# Nanobody recognition of a Salinicola DUF2782 protein

The target is a DUF2782 domain-containing protein from Salinicola.

Target sequence: MARWPRTTLLLTVLLIGGLSLPAFGQSAVQPRITSQQDDQRTIDEYRVNGKLYAIRIAPNDGKAYFLYDDNGDGDFKRIDAPSVPVPDWVQND

Starting nanobody: QLQLVESGGGLVQAGGSMRLSCAASRNLGLLRVGWHRQAPGKQRELVAKIIIDRTRYADSVKGRFTISRDNTKNTVYLQMNSLKVEDTAVYYCAASDDLTDYTYWGQGTQVTVSS

The two are predicted to dock like this:
């Protein structure tokens, strides 16, 4: 009855353990989300530091999408994605 | 369905100020609202827009014009300062609830800037 040398699988453990901290200085910034609803949709407003940077539009009968201001110029673009990142411009006071 | 009525236009001397009003038949809080203008012989152009509390301006009017909203009056304003002869146009209020072209338009108000 020979036991297998399972210790050779530790290479994957070292890679996980040694590389689990890829981002130094990463912020856990959380948006404040306020929600409204009209007859046809839910509107979620995304703010950090009081600055509106994204609006999630969730139609009652359609897919949700975002209106997103990536650089702070007030030009919101449609993004068809399940989420959007917190942009740098709302994080710099 | 949504009706927009502009007011406040007229004749003003260059360097002067004027405020335009856009009265809406219902709440504009969830709508994208913009001021556009069309000078004689030119294409209509965006001047200023507002969505919720965020604003954007055409480069030709930055620092001179201010768009604002009063939700208690269902009204959007365009404050125009340091007016130039080049600002002479018919000014239109428009609204949209998506990223496409503005769907709702007012009939316009004439602004004439004399030298």
């Amino acid at each position: 009855m020979a036991r297998w040398p399972r210790t050779t699988l530790l290479l994957t453990v070292l890679l996980i353990g040694g590389l689990s901290l890829p981002a130094f200085g990463q912020s856990a910034v959380q948006p404040r989300i306020t929600s409204q609803q009209d007859d046809q949709r839910t509107i979620d407003e995304y703010r950090v530091n009081g600055k509106l940077y994204a609006i999630r539009i969730a139609p009652n009968d359609g897919k949700a999408y975002f209106l997103y201001d990536d650089n702070g110029d007030g030009d919101f673009k449609r993004i068809d994605a399940p989420s959007v990142p917190v942009p740098d411009w709302v994080q710099n006071d | 369905q949504l009706q927009l009525v502009e007011s406040g236009g007229g004749l003003v001397q260059a360097g002067g100020s004027m405020r335009l009003s856009c009265a809406a038949s219902r709440n504009l809080g969830l709508l994208r609202v913009g001021w556009h203008r069309q000078a004689p012989g030119k294409q209509r152009e965006l001047v200023a827009k507002i969505i919720i509390d965020r604003t954007r301006y055409a480069d030709s009017v930055k620092g001179r014009f201010t768009i604002s909203r009063d939700n208690t009056k269902n009204t959007v304003y365009l404050q125009m300062n340091s007016l130039k002869v080049e600002d002479t146009a018919v000014y239109y209020c428009a609204a949209s609830d998506d990223l496409t072209d503005y769907t709702y338009w007012g009939q316009g108000t004439q602004v004439t800037v004399s030298s």

All structures and binding outcomes described here are computed predictions, and none comes from an experiment.

## CDR3 near target R41

The first candidate makes the swap D98→S in the nanobody's CDR3, where the aspartate has no lasting contact with the target. Predicted affinity is essentially unchanged, so the starting sequence remains the template, the best design so far. The serine hydrogen-bonds to target R41 and makes a backbone hydrogen bond with target Y65, but binder L99 leaves target L67, which may offset the gain.

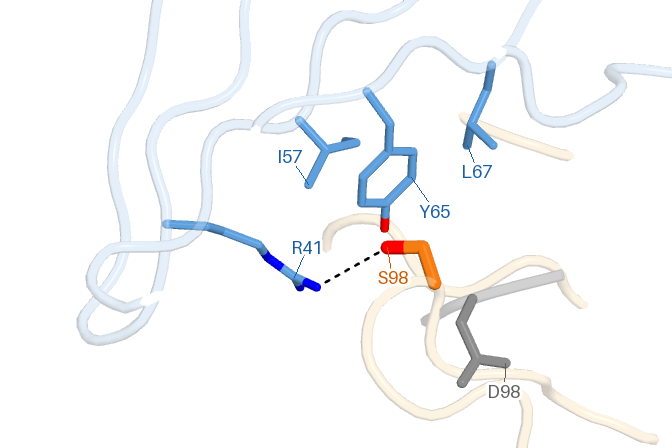
D98→S beside target R41, Y65 and L67, with the old side chain gray, the new one orange and target residues blue. In every panel, a dashed line is a polar contact in that particular model; the description keeps to bonds found in a majority of the models.

## CDR2 against the target's strands

In CDR2, D53→N replaces an aspartate that forms a salt bridge with target R47. Computed binding goes down. The asparagine only grazes target R47 and L52, and binder L30 loses touch with target I43. Since the two side chains are similar in size, the missing charge is the likely cause.

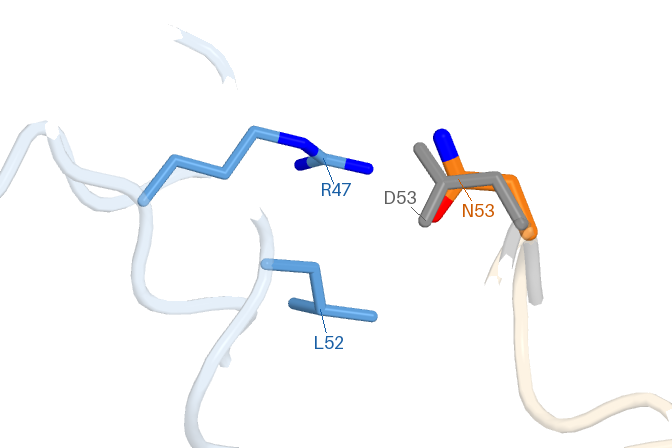
D53→N with target R47 and L52.

I51→K changes a CDR2 residue that rests against target I55 and F76. This candidate ranks far lower, and no reliable bound arrangement emerges. A charged amine is probably costly to bury against these nonpolar side chains.

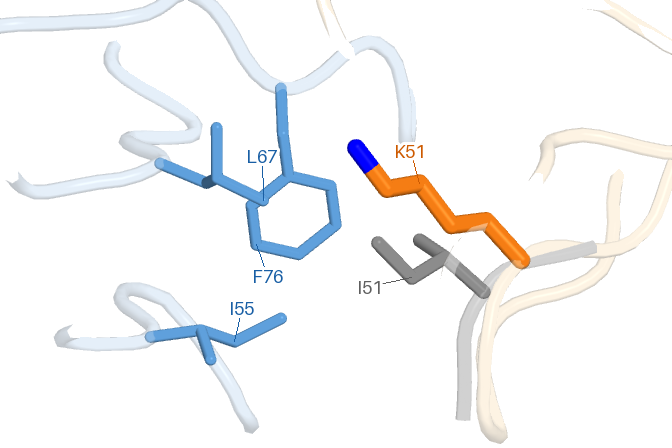
I51→K facing target I55, L67 and F76.

## The acidic loop and the wider interface

The next candidate combines L30→A in CDR1, R56→K in CDR2 and D98→S in CDR3. In the template, L30 touches target I43 and D98 has no regular partner, while R56 lies along the target's D73–G74–D75 loop, bonding to the carboxylate and backbone of D73. Predicted affinity rises, and all three swaps enter the template. A30 still touches target I43, S98 finds no steady partner, and K56 forms salt bridges with target D73 and D75. Better charge pairing may contribute, but no single swap can be credited.

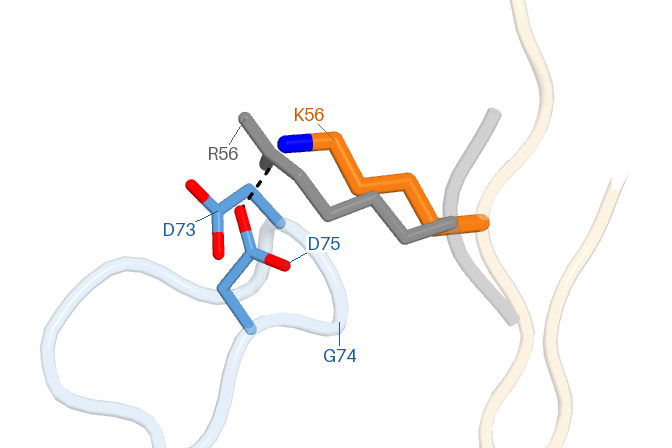
R56→K at target D73, G74 and D75.

R54→Y alters a CDR2 arginine that pairs with target D69, hydrogen-bonds to the backbone of target L52 and G72, and leans on target L52, F76 and W89. The swap is predicted to diminish binding greatly. The complex cannot be modelled with confidence, perhaps because a rigid ring does not fit where the flexible arginine lies.

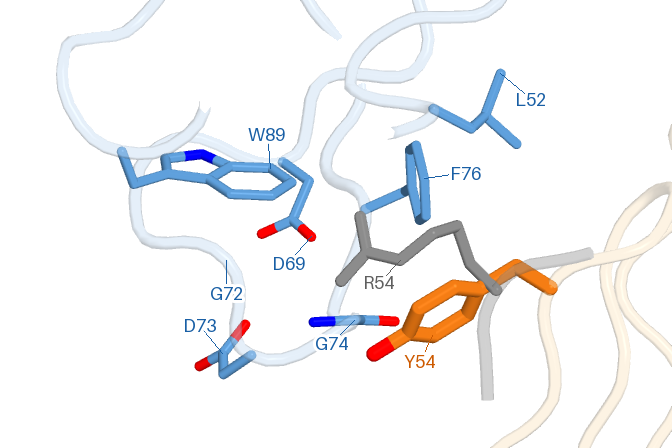
R54→Y among target L52, D69, G72, F76 and W89.

Nearby in CDR2, I52→E replaces a side chain nestled against target E45, L52 and I55. Computed binding drops steeply, and the nanobody has no dependable placement. The glutamate presumably gives up nonpolar contact while bringing a like charge close to target E45.

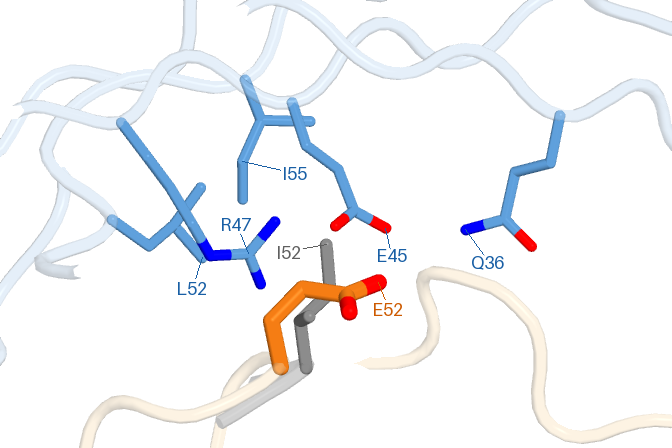
I52→E overlaid on the template's pose, with target E45, R47, L52 and I55.

K49→H exchanges the CDR2 lysine that forms a salt bridge with target D75. The candidate ranks higher and becomes the template. The histidine hydrogen-bonds to the backbone of target G74, while binder D97 gains a salt bridge with target R41 and binder L99 leaves target R78. With binder K56 already paired to D75, a backbone bond may serve this loop better than another positive charge.

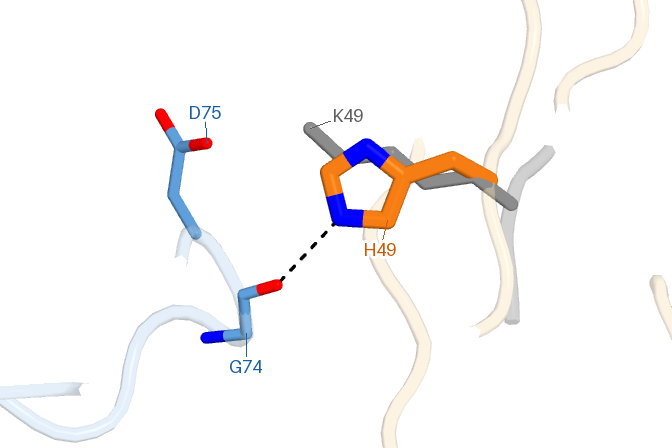
K49→H next to target G74 and D75.

## The base of CDR3

S96→Y enlarges a CDR3 residue that makes no consistent contact with the target. The swap is predicted to boost binding and is carried forward. The tyrosine does not engage the target either, so direct contacts cannot explain the gain, though it may reshape CDR3. Binder S98 now settles against target Y65 and L67, and binder L99 moves off target L67 and F76. Elsewhere, binder K56 loses its salt bridge with target D73, and binder R26 approaches target R41.

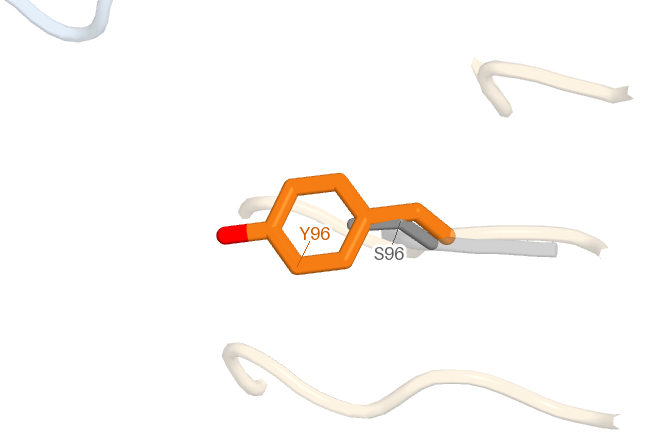
S96→Y, with no target residue near enough to be drawn.

## CDR2 and CDR3 around target F76 and Y65

R54→S shortens the arginine that reaches target L52, D69, G72, F76 and W89. Predicted affinity holds about level, and the template keeps R54. The serine touches only target F76, which suggests that the arginine's salt bridge and hydrogen bonds bring little net benefit.

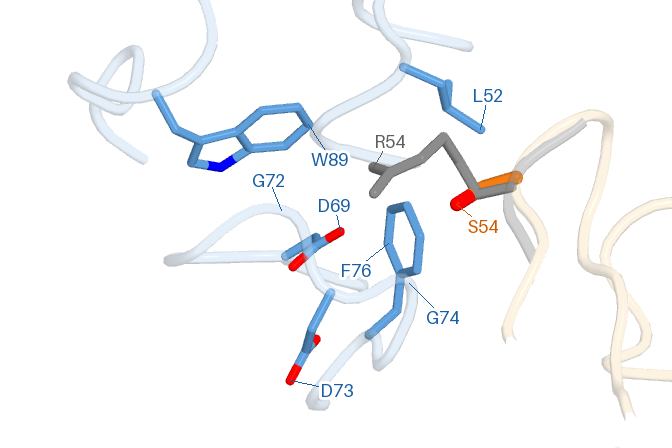
R54→S with target L52, D69, F76 and W89.

In CDR3, L99→T replaces a leucine that lies against target R41 and P59 and has a backbone hydrogen bond with target Y65. The candidate ties with the template and is not adopted. The threonine retains the backbone bond and adds hydrogen bonds to R41 and Y65, apparently an even trade for the lost packing.

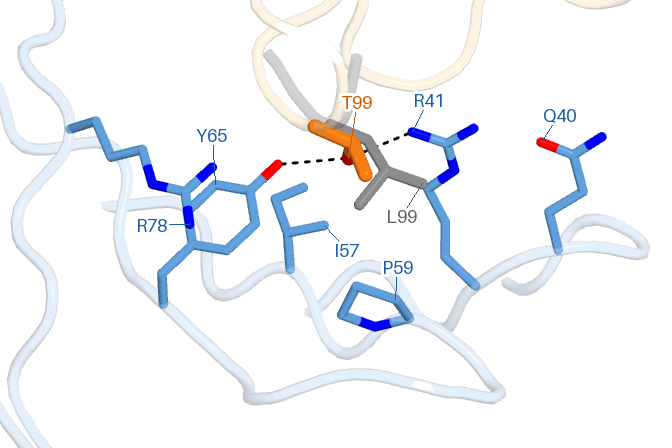
L99→T near target R41, P59 and Y65.

S98→W changes the neighboring serine, which hydrogen-bonds to target Y65, sits against target Y65 and L67, and makes a backbone bond with target R78. Predicted affinity falls. The tryptophan reaches target F76 but lacks the hydrogen bond to Y65, and binder I51 and L99 lose their packing against target I55 and R41, respectively. Its bulk may push these neighbors out of place.

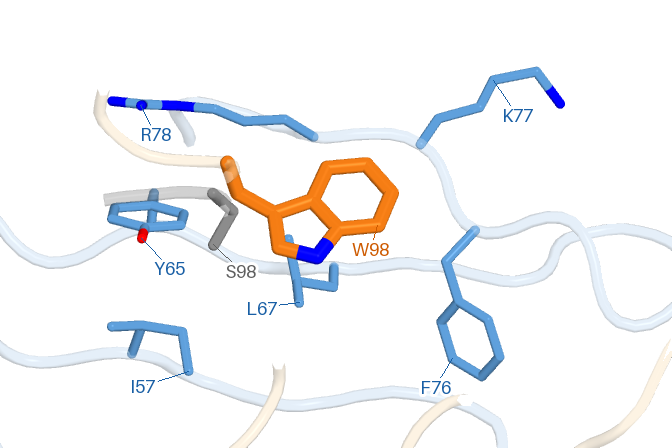
S98→W beside target Y65, L67, F76 and R78.

R54→W puts an indole in place of the arginine that pairs with target D69 and touches target L52, F76 and W89. This candidate ranks much worse. The ring lies against target G72 through G74, F76 and W89, while binder H49 and K56 lose their hold on target G74 and D75. Given that serine is tolerated and tyrosine is not, crowding of the loop seems a likelier cause than loss of charge.

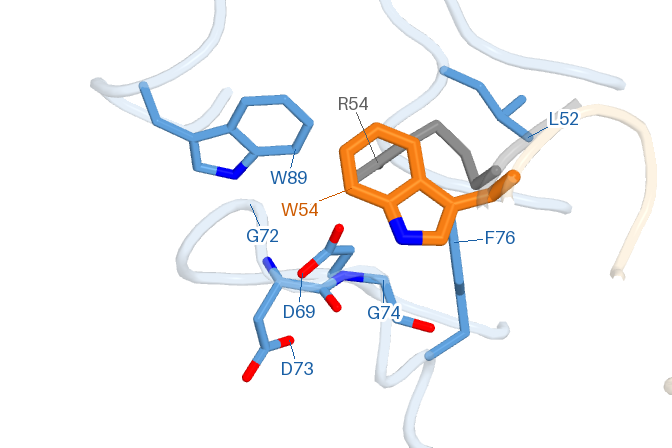
R54→W with target G72, D73, G74, F76 and W89.

I51→L moves the branch point of the side chain that meets target I55 and F76. Computed binding scarcely moves, and I51 stays. The leucine keeps both partners, although binder H49 loses its bond to target G74. Aliphatic character appears to matter more here than exact shape.

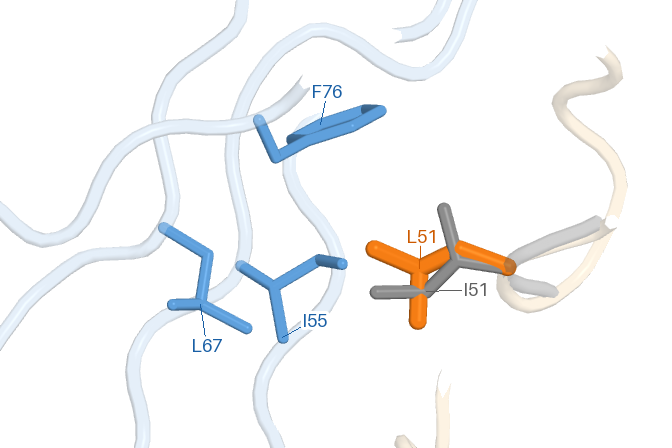
I51→L against target I55, L67 and F76.

L99→Q offers an amide in place of the leucine touching target R41 and P59. The ranking is about the same, leaving the template as it is. The glutamine hydrogen-bonds to R41, still touches P59 and preserves the backbone bond with target Y65. That bond needs no particular side chain, which may explain the tolerance at this position.

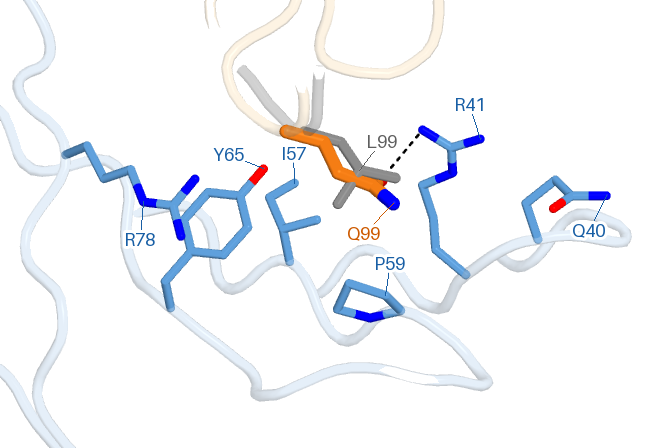
L99→Q near target R41, P59 and Y65.

## Across the CDRs

Another candidate joins R26→F in CDR1 with K56→R and S98→I. In the template, R26 sits near the like charge of target R41, K56 pairs with target D75, and S98 engages target Y65, L67 and R78. Predicted affinity falls sharply. F26 has no stable contact, R56 keeps the salt bridge, and binder H49 lets go of target G74. I98 touches L67 and R78 without the serine's hydrogen bonds. Lost polar contacts could be responsible, but the swaps' effects cannot be separated.

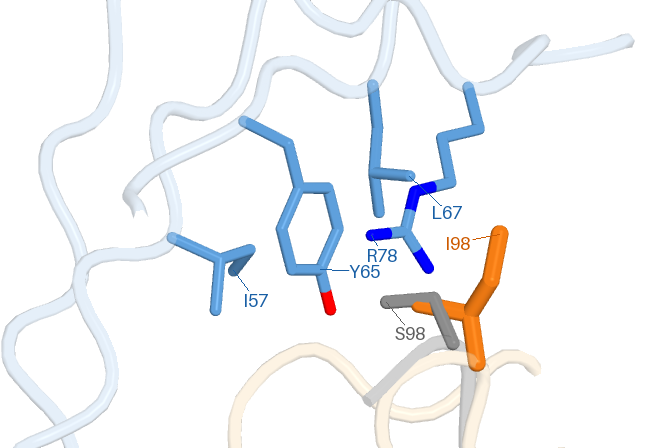
S98→I with target I57, Y65, L67 and R78.

D53→M, R54→T and S98→I together replace the binder's salt-bridge partners for target R47 and D69 and the serine bonded to target Y65. The candidate ranks far below the template and yields no trustworthy model of the complex. Losing the charge at position 53 is a plausible factor, as with D53→N, though either of the other swaps may share the blame.

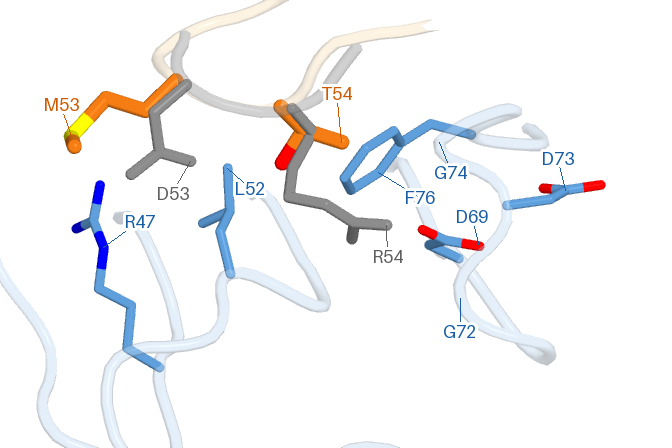
R54→T and D53→M near target R47, L52, D69 and F76.

## CDR2 at target D75

K56→H replaces the lysine that lies against target D75 and forms a salt bridge with it. Computed binding is little changed, so K56 remains. The histidine hydrogen-bonds to the backbone of target D73 and rests on target G74 and D75, while binder H49 trades its bond to G74 for contact with D75. These contacts seem to make up for the salt bridge.

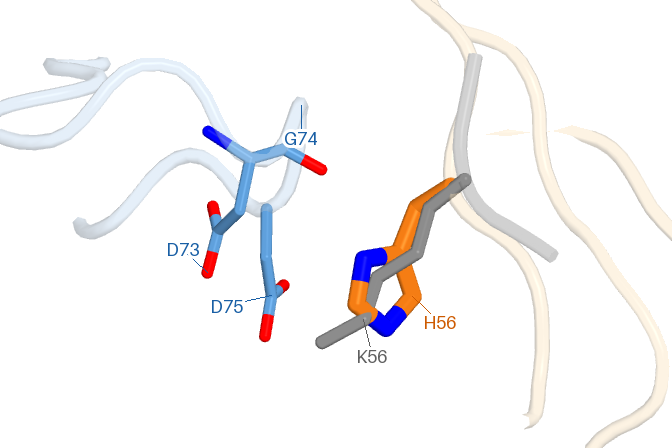
K56→H along target D73, G74 and D75.

## The whole interface

The best design carries L30→A, K49→H, R56→K, S96→Y and D98→S. It ranks far higher than the start, and its interface is predicted with confidence.

Final nanobody: QLQLVESGGGLVQAGGSMRLSCAASRNLGALRVGWHRQAPGKQRELVAHIIIDRTKYADSVKGRFTISRDNTKNTVYLQMNSLKVEDTAVYYCAAYDSLTDYTYWGQGTQVTVSS

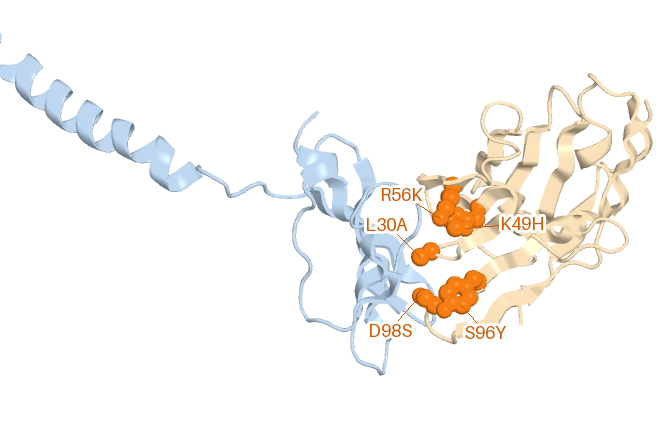
The final complex, with the target pale blue, the binder pale orange and side chains that differ from the start as orange spheres.

The predictions favor a binder anchored by CDR2, with aliphatic side chains at 51 and 52 against target L52, I55 and F76, and a negative charge at 53 for target R47. Along the target's acidic loop, they favor histidine at binder position 49 and lysine or histidine at 56, while 54 accepts arginine or a small serine.

In CDR3, they prefer tyrosine at 96, apparently for an indirect effect, and serine at 98 beside target Y65. Position 99 can be leucine, threonine or glutamine. The changes to avoid are lysine at 51, glutamate at 52, loss of the acid at 53, aromatic rings at 54 and bulky nonpolar residues at 98.